# Fitting a helical minibinder to a RelE/ParE family toxin

Hydrophobic side chains like to be buried, while charged ones need water or a partner. A binder for this site has to accommodate both, because leucines, isoleucines and phenylalanines lie close to a ring of arginines and lysines. The target is a type II toxin-antitoxin system RelE/ParE family toxin from Bacteroidota, and the binder has 90 residues.

Target sequence: MPLKYLLSREAEDDLLDAYDWYEQQRVGLGEEFLESMESARETILKNPETYRIRYKKRIRAFLVNRFPYLILYILENETVNVVAIFHTSRNPRILIKRFGK

Starting binder: MSVEEMIKDLVEILRKLVKRTGLKNEKLEESIEKLEEIVKSGEIDPEEIMEILDDVYDIIEEHFEDDDEDVKLIFLFIEILFEILKAMSQ

Folding the sequences together gives this model.
């Protein structure tokens, strides 16, 4: 079966918030952000495991091209579950509520 | 957060975990001390730090399950730091 790529509700909100913010900075910049996000999605789906992590239910990170954002995800049951789309300037501790349940 | 700030936070969580669990591991203590020295000096060598983080990751993975909140935070910080440090080393 092909790998699935699903965003949590919180990750969908992160994506929309980032898109809206960039579009407000300059018309078309939100679309450029989405292009980088799609490129990241394609890369993740080709190699969902990082060099250091082997089939564990553990958070993984991918740095998005051109924009200071990380895609944070968990690989489980042949599905990439995107937990957050996270600005690199923010404190990762705020994400514990998304993982601690 | 800067790389330095993230390393400082990671050290705090590592020290908390070690104190709370009583783990005694010489290599882990050495790795934490190296990270503390890097925070104090402010000198960021991406490859050096990635090697230290790789050692920490392996030790924590070997000794703990990932259902512990501090362990989850440690892995989250290490994953983020790795991605940022890889980009800096390019």
């Amino acid at each position: 079966m092909p790998l699935k790529y699903l965003l949590s509700r919180e990750a969908e909100d992160d994506l929309l918030d980032a898109y809206d913010w960039y579009e407000q900075q300059r018309v078309g910049l939100g679309e450029e952000f989405l292009e980088s996000m799609e490129s990241a999605r394609e890369t993740i789906l080709k190699n969902p495991e990082t060099y250091r992590i082997r089939y564990k239910k553990r958070i993984r990170a991918f740095l998005v091209n051109r924009f200071p954002y990380l895609i944070l995800y968990i690989l489980e049951n042949e599905t990439v579950n995107v937990v957050a789309i996270f600005h690199t300037s923010r404190n990762p501790r705020i994400l514990i509520k998304r993982f601690g349940k | 957060m800067s790389v330095e700030e993230m390393i400082k936070d990671l050290v705090e969580i590592l020290r908390k975990l070690v104190k709370r669990t009583g783990l005694k591991n010489e290599k882990l203590e050495e790795s934490i001390e190296k990270l503390e020295e890097i925070v104090k000096s402010g000198e960021i060598d991406p490859e050096e730090i990635m090697e230290i983080l790789d050692d920490v990751y392996d030790i924590i993975e070997e000794h703990f399950e990932d259902d512990d909140e501090d362990v989850k935070l440690i892995f989250l910080f290490i994953e983020i730091l790795f991605e940022i440090l890889k980009a800096m080393s390019q």

The structures and binding effects here are model predictions, so experiments might show something different. Each trial mutates the binder and compares it with the parent, the best design up to that point.

## Helix 4 and neighboring helix 3

Q: What is the call on K72M/E79K: keep, cut or indifferent?

A: Cut; predicted binding worsens. In the parent, these helix 4 residues lie against the target, K72 on I96 and E79 on R60 and A61. The variant has no reliable bound structure. A lysine facing the target's R60 could be repelled, but its effect cannot be separated from that of K72M.

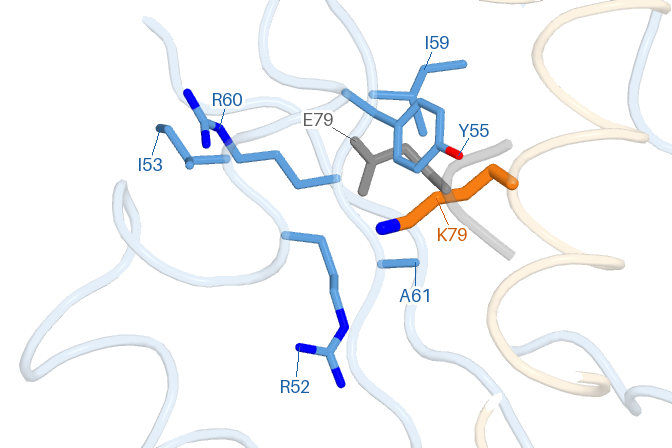
E79K near target residues I59, R60 and A61, with the old side chain gray, the new one orange and the target blue. Throughout, dashed lines are the polar contacts of just the one model drawn; only those that persist from model to model count as bonds in the text.

Q: Is L76V expected to keep, gain or lose binding?

A: It is likely to keep it. L76, in the middle of helix 4, nestles against the target's I59, P92 and F99. The shorter valine holds I59 and F99 but lets go of P92, while binder K72 picks up F99. A smaller hydrophobic residue seems adequate, and the parent stays.

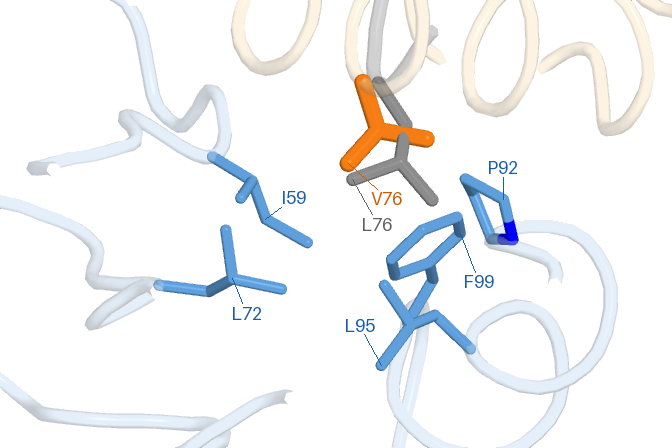
L76V among target residues I59, P92 and F99.

Q: Is it true that Y57F would leave binding unaffected?

A: Yes, predicted binding is essentially unchanged. Y57 in helix 3 rests on the target's R58 and hydrogen bonds to it. Phenylalanine lacks the hydroxyl and leans on the target's R52 instead, which suggests that the hydrogen bond is dispensable.

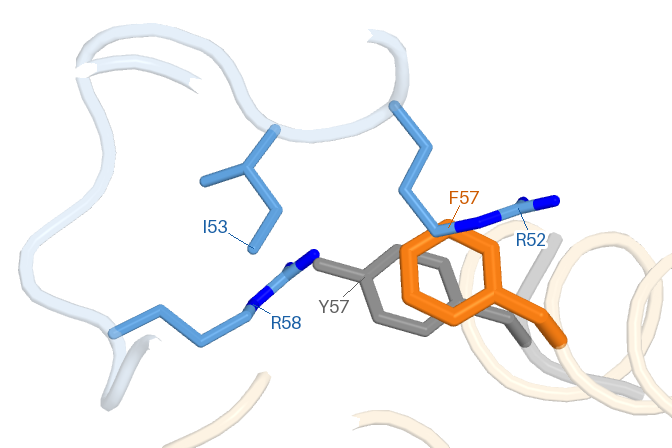
Y57F beside target residues R52 and R58.

Q: Does F77L make a better binder than the parent?

A: No, the two are predicted to be on par. F77 in helix 4 covers the target's P92 and R93, whereas leucine retains only P92. Laying a ring against that arginine apparently adds little.

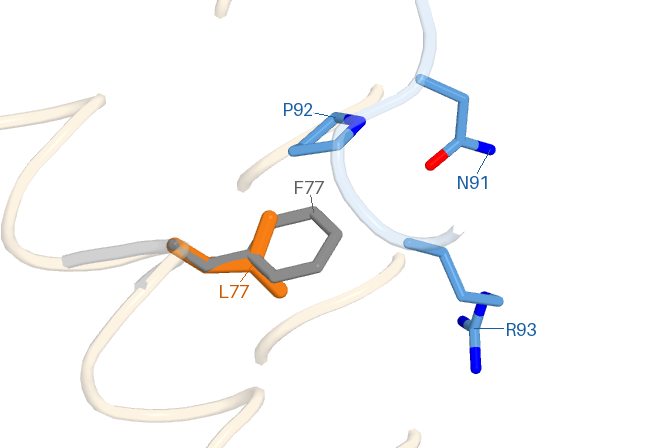
F77L next to target residues P92 and R93.

## The charged rim and the hydrophobic patch

Q: Keep, cut or indifferent on E61R/E83Y?

A: Cut; predicted binding worsens sharply. E61 in helix 3 touches the target's K56 and forms a salt bridge with R58. E83 in helix 4 lies along the target's A61 and F62 and hydrogen bonds to the backbone of L63. The variant cannot be placed with confidence. Arginine brings positive charge to a positive surface, and tyrosine may crowd the strand, so either could be responsible.

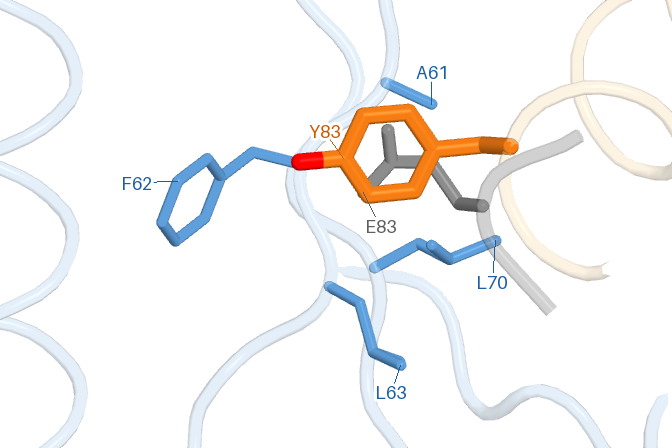
E83Y near target residues A61, F62 and L63.

Q: Should we expect D9T/D54F to keep, gain or lose binding?

A: It is likely to lose a great deal. Both aspartates form salt bridges with target arginines, D9 from helix 1 with R93 and D54 from helix 3 with R52. Neither replacement can do that, and no dependable complex emerges. Losing charge complementarity is a plausible cause, as is the bulk of phenylalanine.

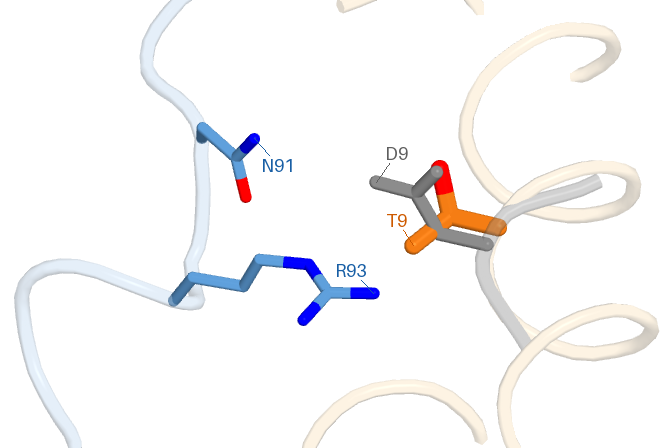
D9T beside target residues N91 and R93.

Q: Would F75W/E79K leave binding untouched?

A: No, predicted binding drops steeply. On helix 4, F75 normally leans on the target's R58, and E79 on R60 and A61. The variant's position on the target is uncertain. E79K has now appeared in two unfavorable pairs, which casts suspicion on the lysine, though the larger tryptophan may also fit poorly.

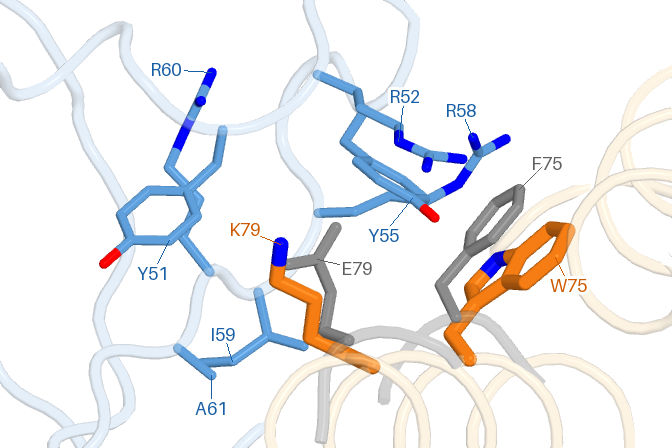
F75W/E79K near target residues R58, R60 and A61.

Q: Is the F77E version a better binder than the parent?

A: No, they are level in the prediction. Like leucine, glutamate keeps the target's P92 and gives up R93. It forms no salt bridge with that arginine, despite being close by. Tolerance of a charge suggests that position 77 is partly open to water.

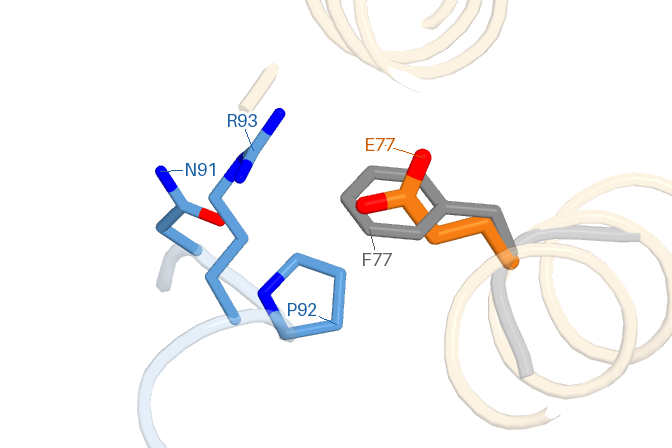
F77E beside target residues P92 and R93.

Q: What is the verdict on L76H: keep, cut or indifferent?

A: Cut; predicted binding is far weaker. Leucine's contacts with the target's I59, P92 and F99 give way to no trustworthy arrangement at all. Since valine is tolerated, the likely trouble is placing histidine's polar, flat ring in a hydrophobic hollow.

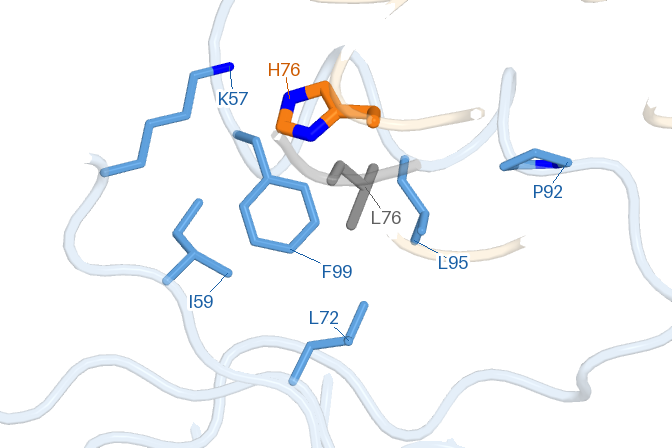
L76H among target residues I59, P92 and F99.

Q: Is F77V likely to keep, gain or lose binding?

A: It is expected to keep it. Valine only grazes the target's P92 and misses R93, and binder I13 also loses touch with R93. Leucine, glutamate and valine all match the parent here, so the phenylalanine seems to carry little of the interface.

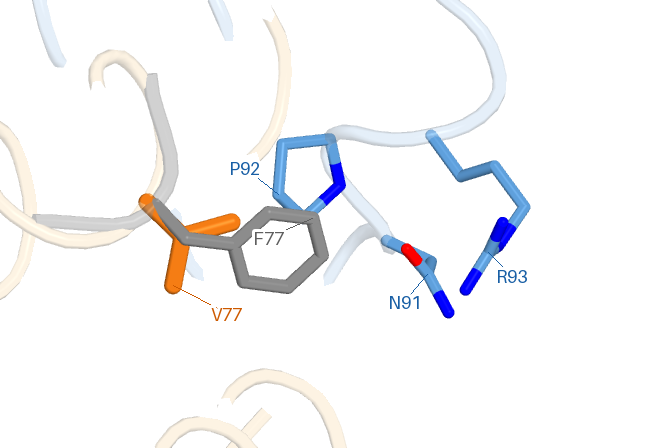
F77V near target residues P92 and R93.

## The binder's ends and the surface around target R93

Q: Is it true that M1D/E83V would make no difference to binding?

A: Yes, the predicted effect is negligible. Binder M1 makes backbone hydrogen bonds with the target's T88 and S89 and touches R90 and N91, while aspartate has no lasting contact. V83 loses glutamate's hydrogen bond but sits against the target's A61, F62 and L63. Elsewhere, binder D58 gains a salt bridge with target R52, and binder F77 leaves target R93. The losses may be cheap, or the gains may offset them.

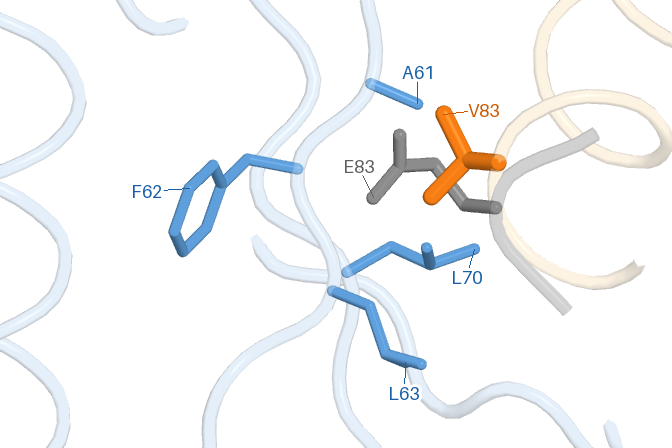
E83V alongside target residues A61, F62 and L63.

Q: Does I84L give a better binder than the parent?

A: Yes, it is predicted to be far better, and it becomes the new parent. I84, late in helix 4, has no consistent contact with the target, but leucine reaches the target's L63. It branches farther from the backbone and generally suits helices better, so both reach and helix stability could contribute.

The neighborhood shifts too. In this parent, binder L76 also meets the target's L72 and L95, while binder D54 only brushes the target's Y51 and R54.

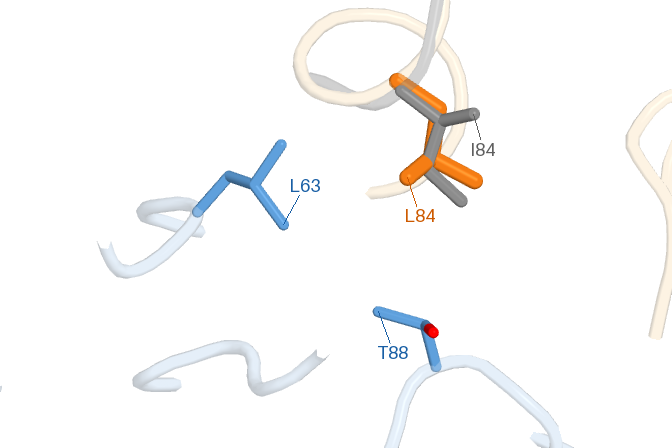
I84L near target residues L63 and T88.

Q: Keep, cut or indifferent on I13Y?

A: Cut; predicted binding worsens. I13 in helix 1 rests on the target's R93, which tyrosine hardly reaches despite its size. Binder L76 also loses the target's L95, hinting that the bulky ring disturbs how the helices sit.

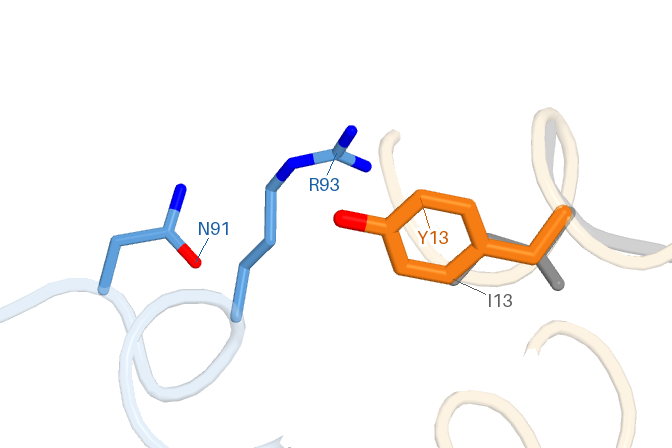
I13Y beside target residues N91 and R93.

Q: Is L73A expected to keep, gain or lose binding?

A: It is likely to lose a lot. L73 in helix 4 spans the target's R93 and I96. Alanine keeps only I96, and binder L76 again slips off the target's L95. Leucine probably fills space against the arginine's hydrocarbon stem and helps seat the helix.

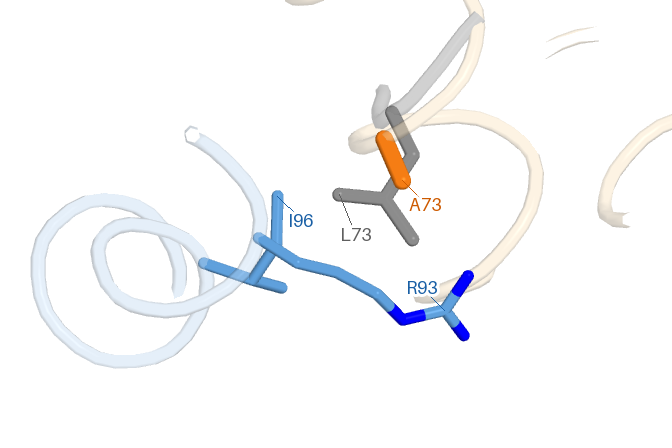
L73A next to target residues R93 and I96.

## Where helices 3 and 4 meet the target

Q: Would D54Y/L76E leave binding unaffected?

A: No, predicted binding falls sharply. D54 has only glancing contact with the target's Y51 and R54, whereas L76 is surrounded by the target's I59, L72, P92, L95 and F99. The variant yields no credible docking. Burying a carboxylate there is probably costly, in line with L76H, although D54Y may share the blame.

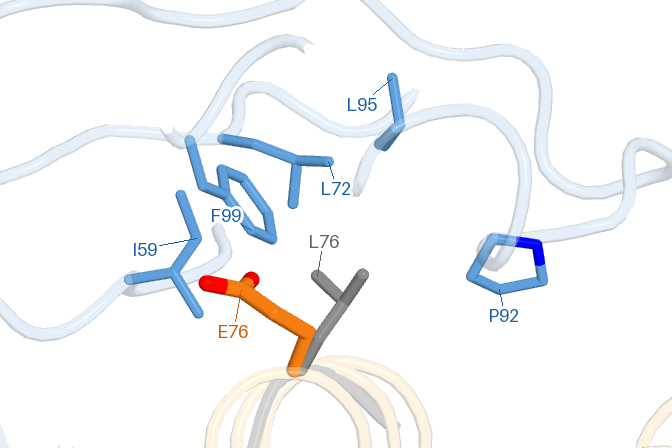
L76E, with the variant laid onto the parent's pose, among target residues I59, L72, P92, L95 and F99.

Q: Is the F75V version a better binder than the parent?

A: No, it is predicted to be poorer. F75 lies against the target's R58, while valine meets Y55 instead. Binder Y57 also settles on target Y55, and binder I60 and F64 gain backbone hydrogen bonds to it. However, binder E61 and D66 lose their salt bridges with target R58. The ring may help position that arginine in this parent, and the new contacts do not appear to compensate.

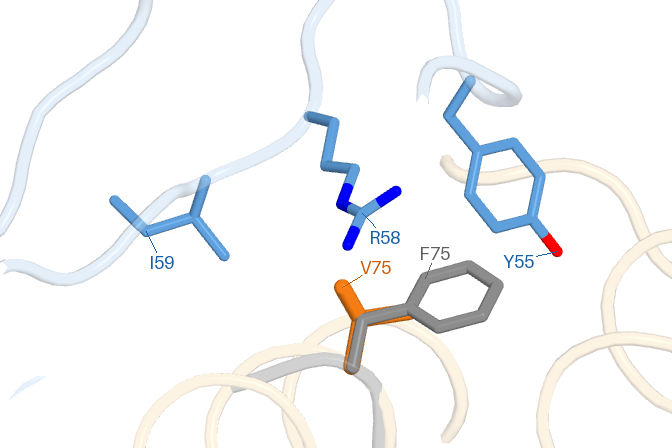
F75V near target residues Y55 and R58.

Q: What is the call on M1I/E79L: keep, cut or indifferent?

A: Cut; predicted binding is much worse. I1 retains the backbone hydrogen bond to the target's S89 and the contact with N91, but loses R90. L79 moves from the target's R60 to A61. Binder Y57 and E61 release target R58, while new contacts form with target P92, R54 and Y55. Every variant that replaces E79 has fared worse, which suggests a role for its negative charge, but each carries a second mutation.

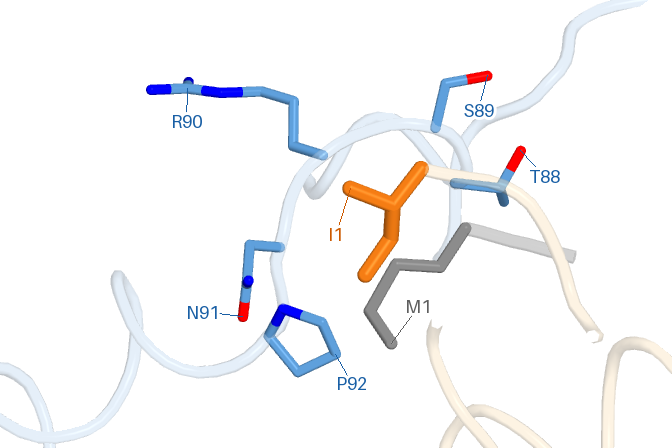
M1I beside target residues S89, R90 and N91.

Q: Should we expect L76I/F77Y to keep, gain or lose binding?

A: It is likely to gain, and it becomes the new parent, with I84L retained. I76 keeps the target's I59, L95 and F99, giving up L72 and P92 but adding I96. Y77 still covers the target's P92 and R93 and now hydrogen bonds to N91, a bond that phenylalanine's ring cannot make.

Binder M6 also reaches target P92, binder D9 forms a salt bridge with target R93, and binder D54 hydrogen bonds to target Y55. Binder Y57 and E61 lose target R58, so those contacts are apparently not essential. Neither mutation is tested alone, and the credit belongs to the pair.

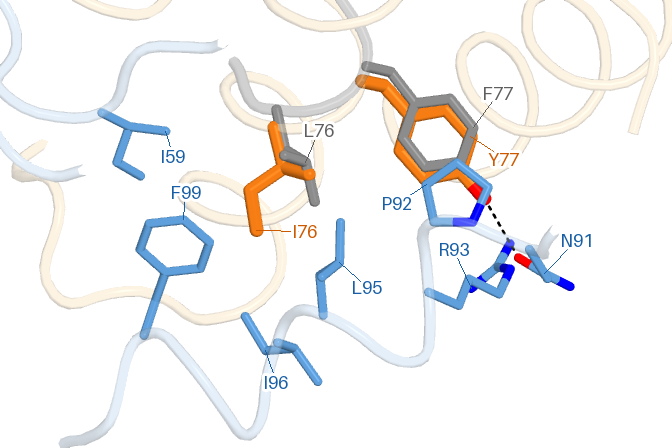
L76I/F77Y among target residues I59, N91, P92, R93, L95, I96 and F99.

Q: Is it true that V56I would leave binding unaffected?

A: Yes, predicted binding is about the same, and the parent stays. Neither side chain at this helix 3 position makes steady contact with the target. Binder D54 loses its hydrogen bond to target Y55, and binder Y57 leaves target Y55 and K57, at no evident cost.

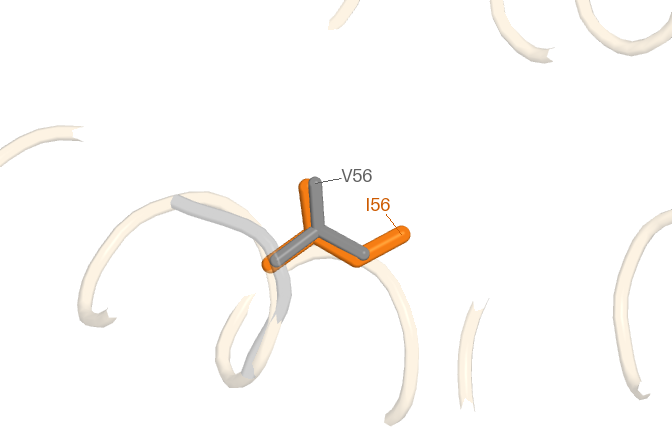
V56I, with no target residue close enough to be drawn.

## The whole interface

The best design carries L76I/F77Y/I84L. It is predicted to bind far better than the starting binder, with a confidently modelled interface.

Final binder: MSVEEMIKDLVEILRKLVKRTGLKNEKLEESIEKLEEIVKSGEIDPEEIMEILDDVYDIIEEHFEDDDEDVKLIFIYIEILFELLKAMSQ

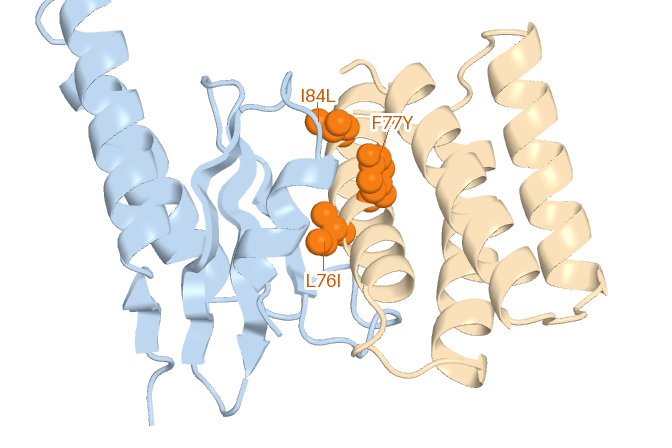
The final complex, with the target pale blue, the binder pale orange and the side chains that differ from the start as orange spheres.

The predictions favor a hydrophobic face on binder helix 4. Position 73 needs more bulk than alanine, and leucine serves well against the target's R93 and I96. Position 76 suits an aliphatic side chain facing the target's I59, L95 and F99, while histidine and probably glutamate are best avoided. Binder I80 covers the target's L70, L72 and P92, though it is never varied. Leucine is strongly favored over isoleucine at 84, but its contact with target L63 is not a steady feature of the final model, so that contact alone may not explain the gain.

Around this core, position 77 is permissive, and tyrosine paired with I76 does best, reaching the target's N91. The predictions also prefer isoleucine to tyrosine at 13 and phenylalanine to valine at 75. On the rim they lean toward keeping the binder's acidic residues, especially E79 by target R60, and away from adding positive charge beside the target's arginines, although that evidence comes from paired mutations.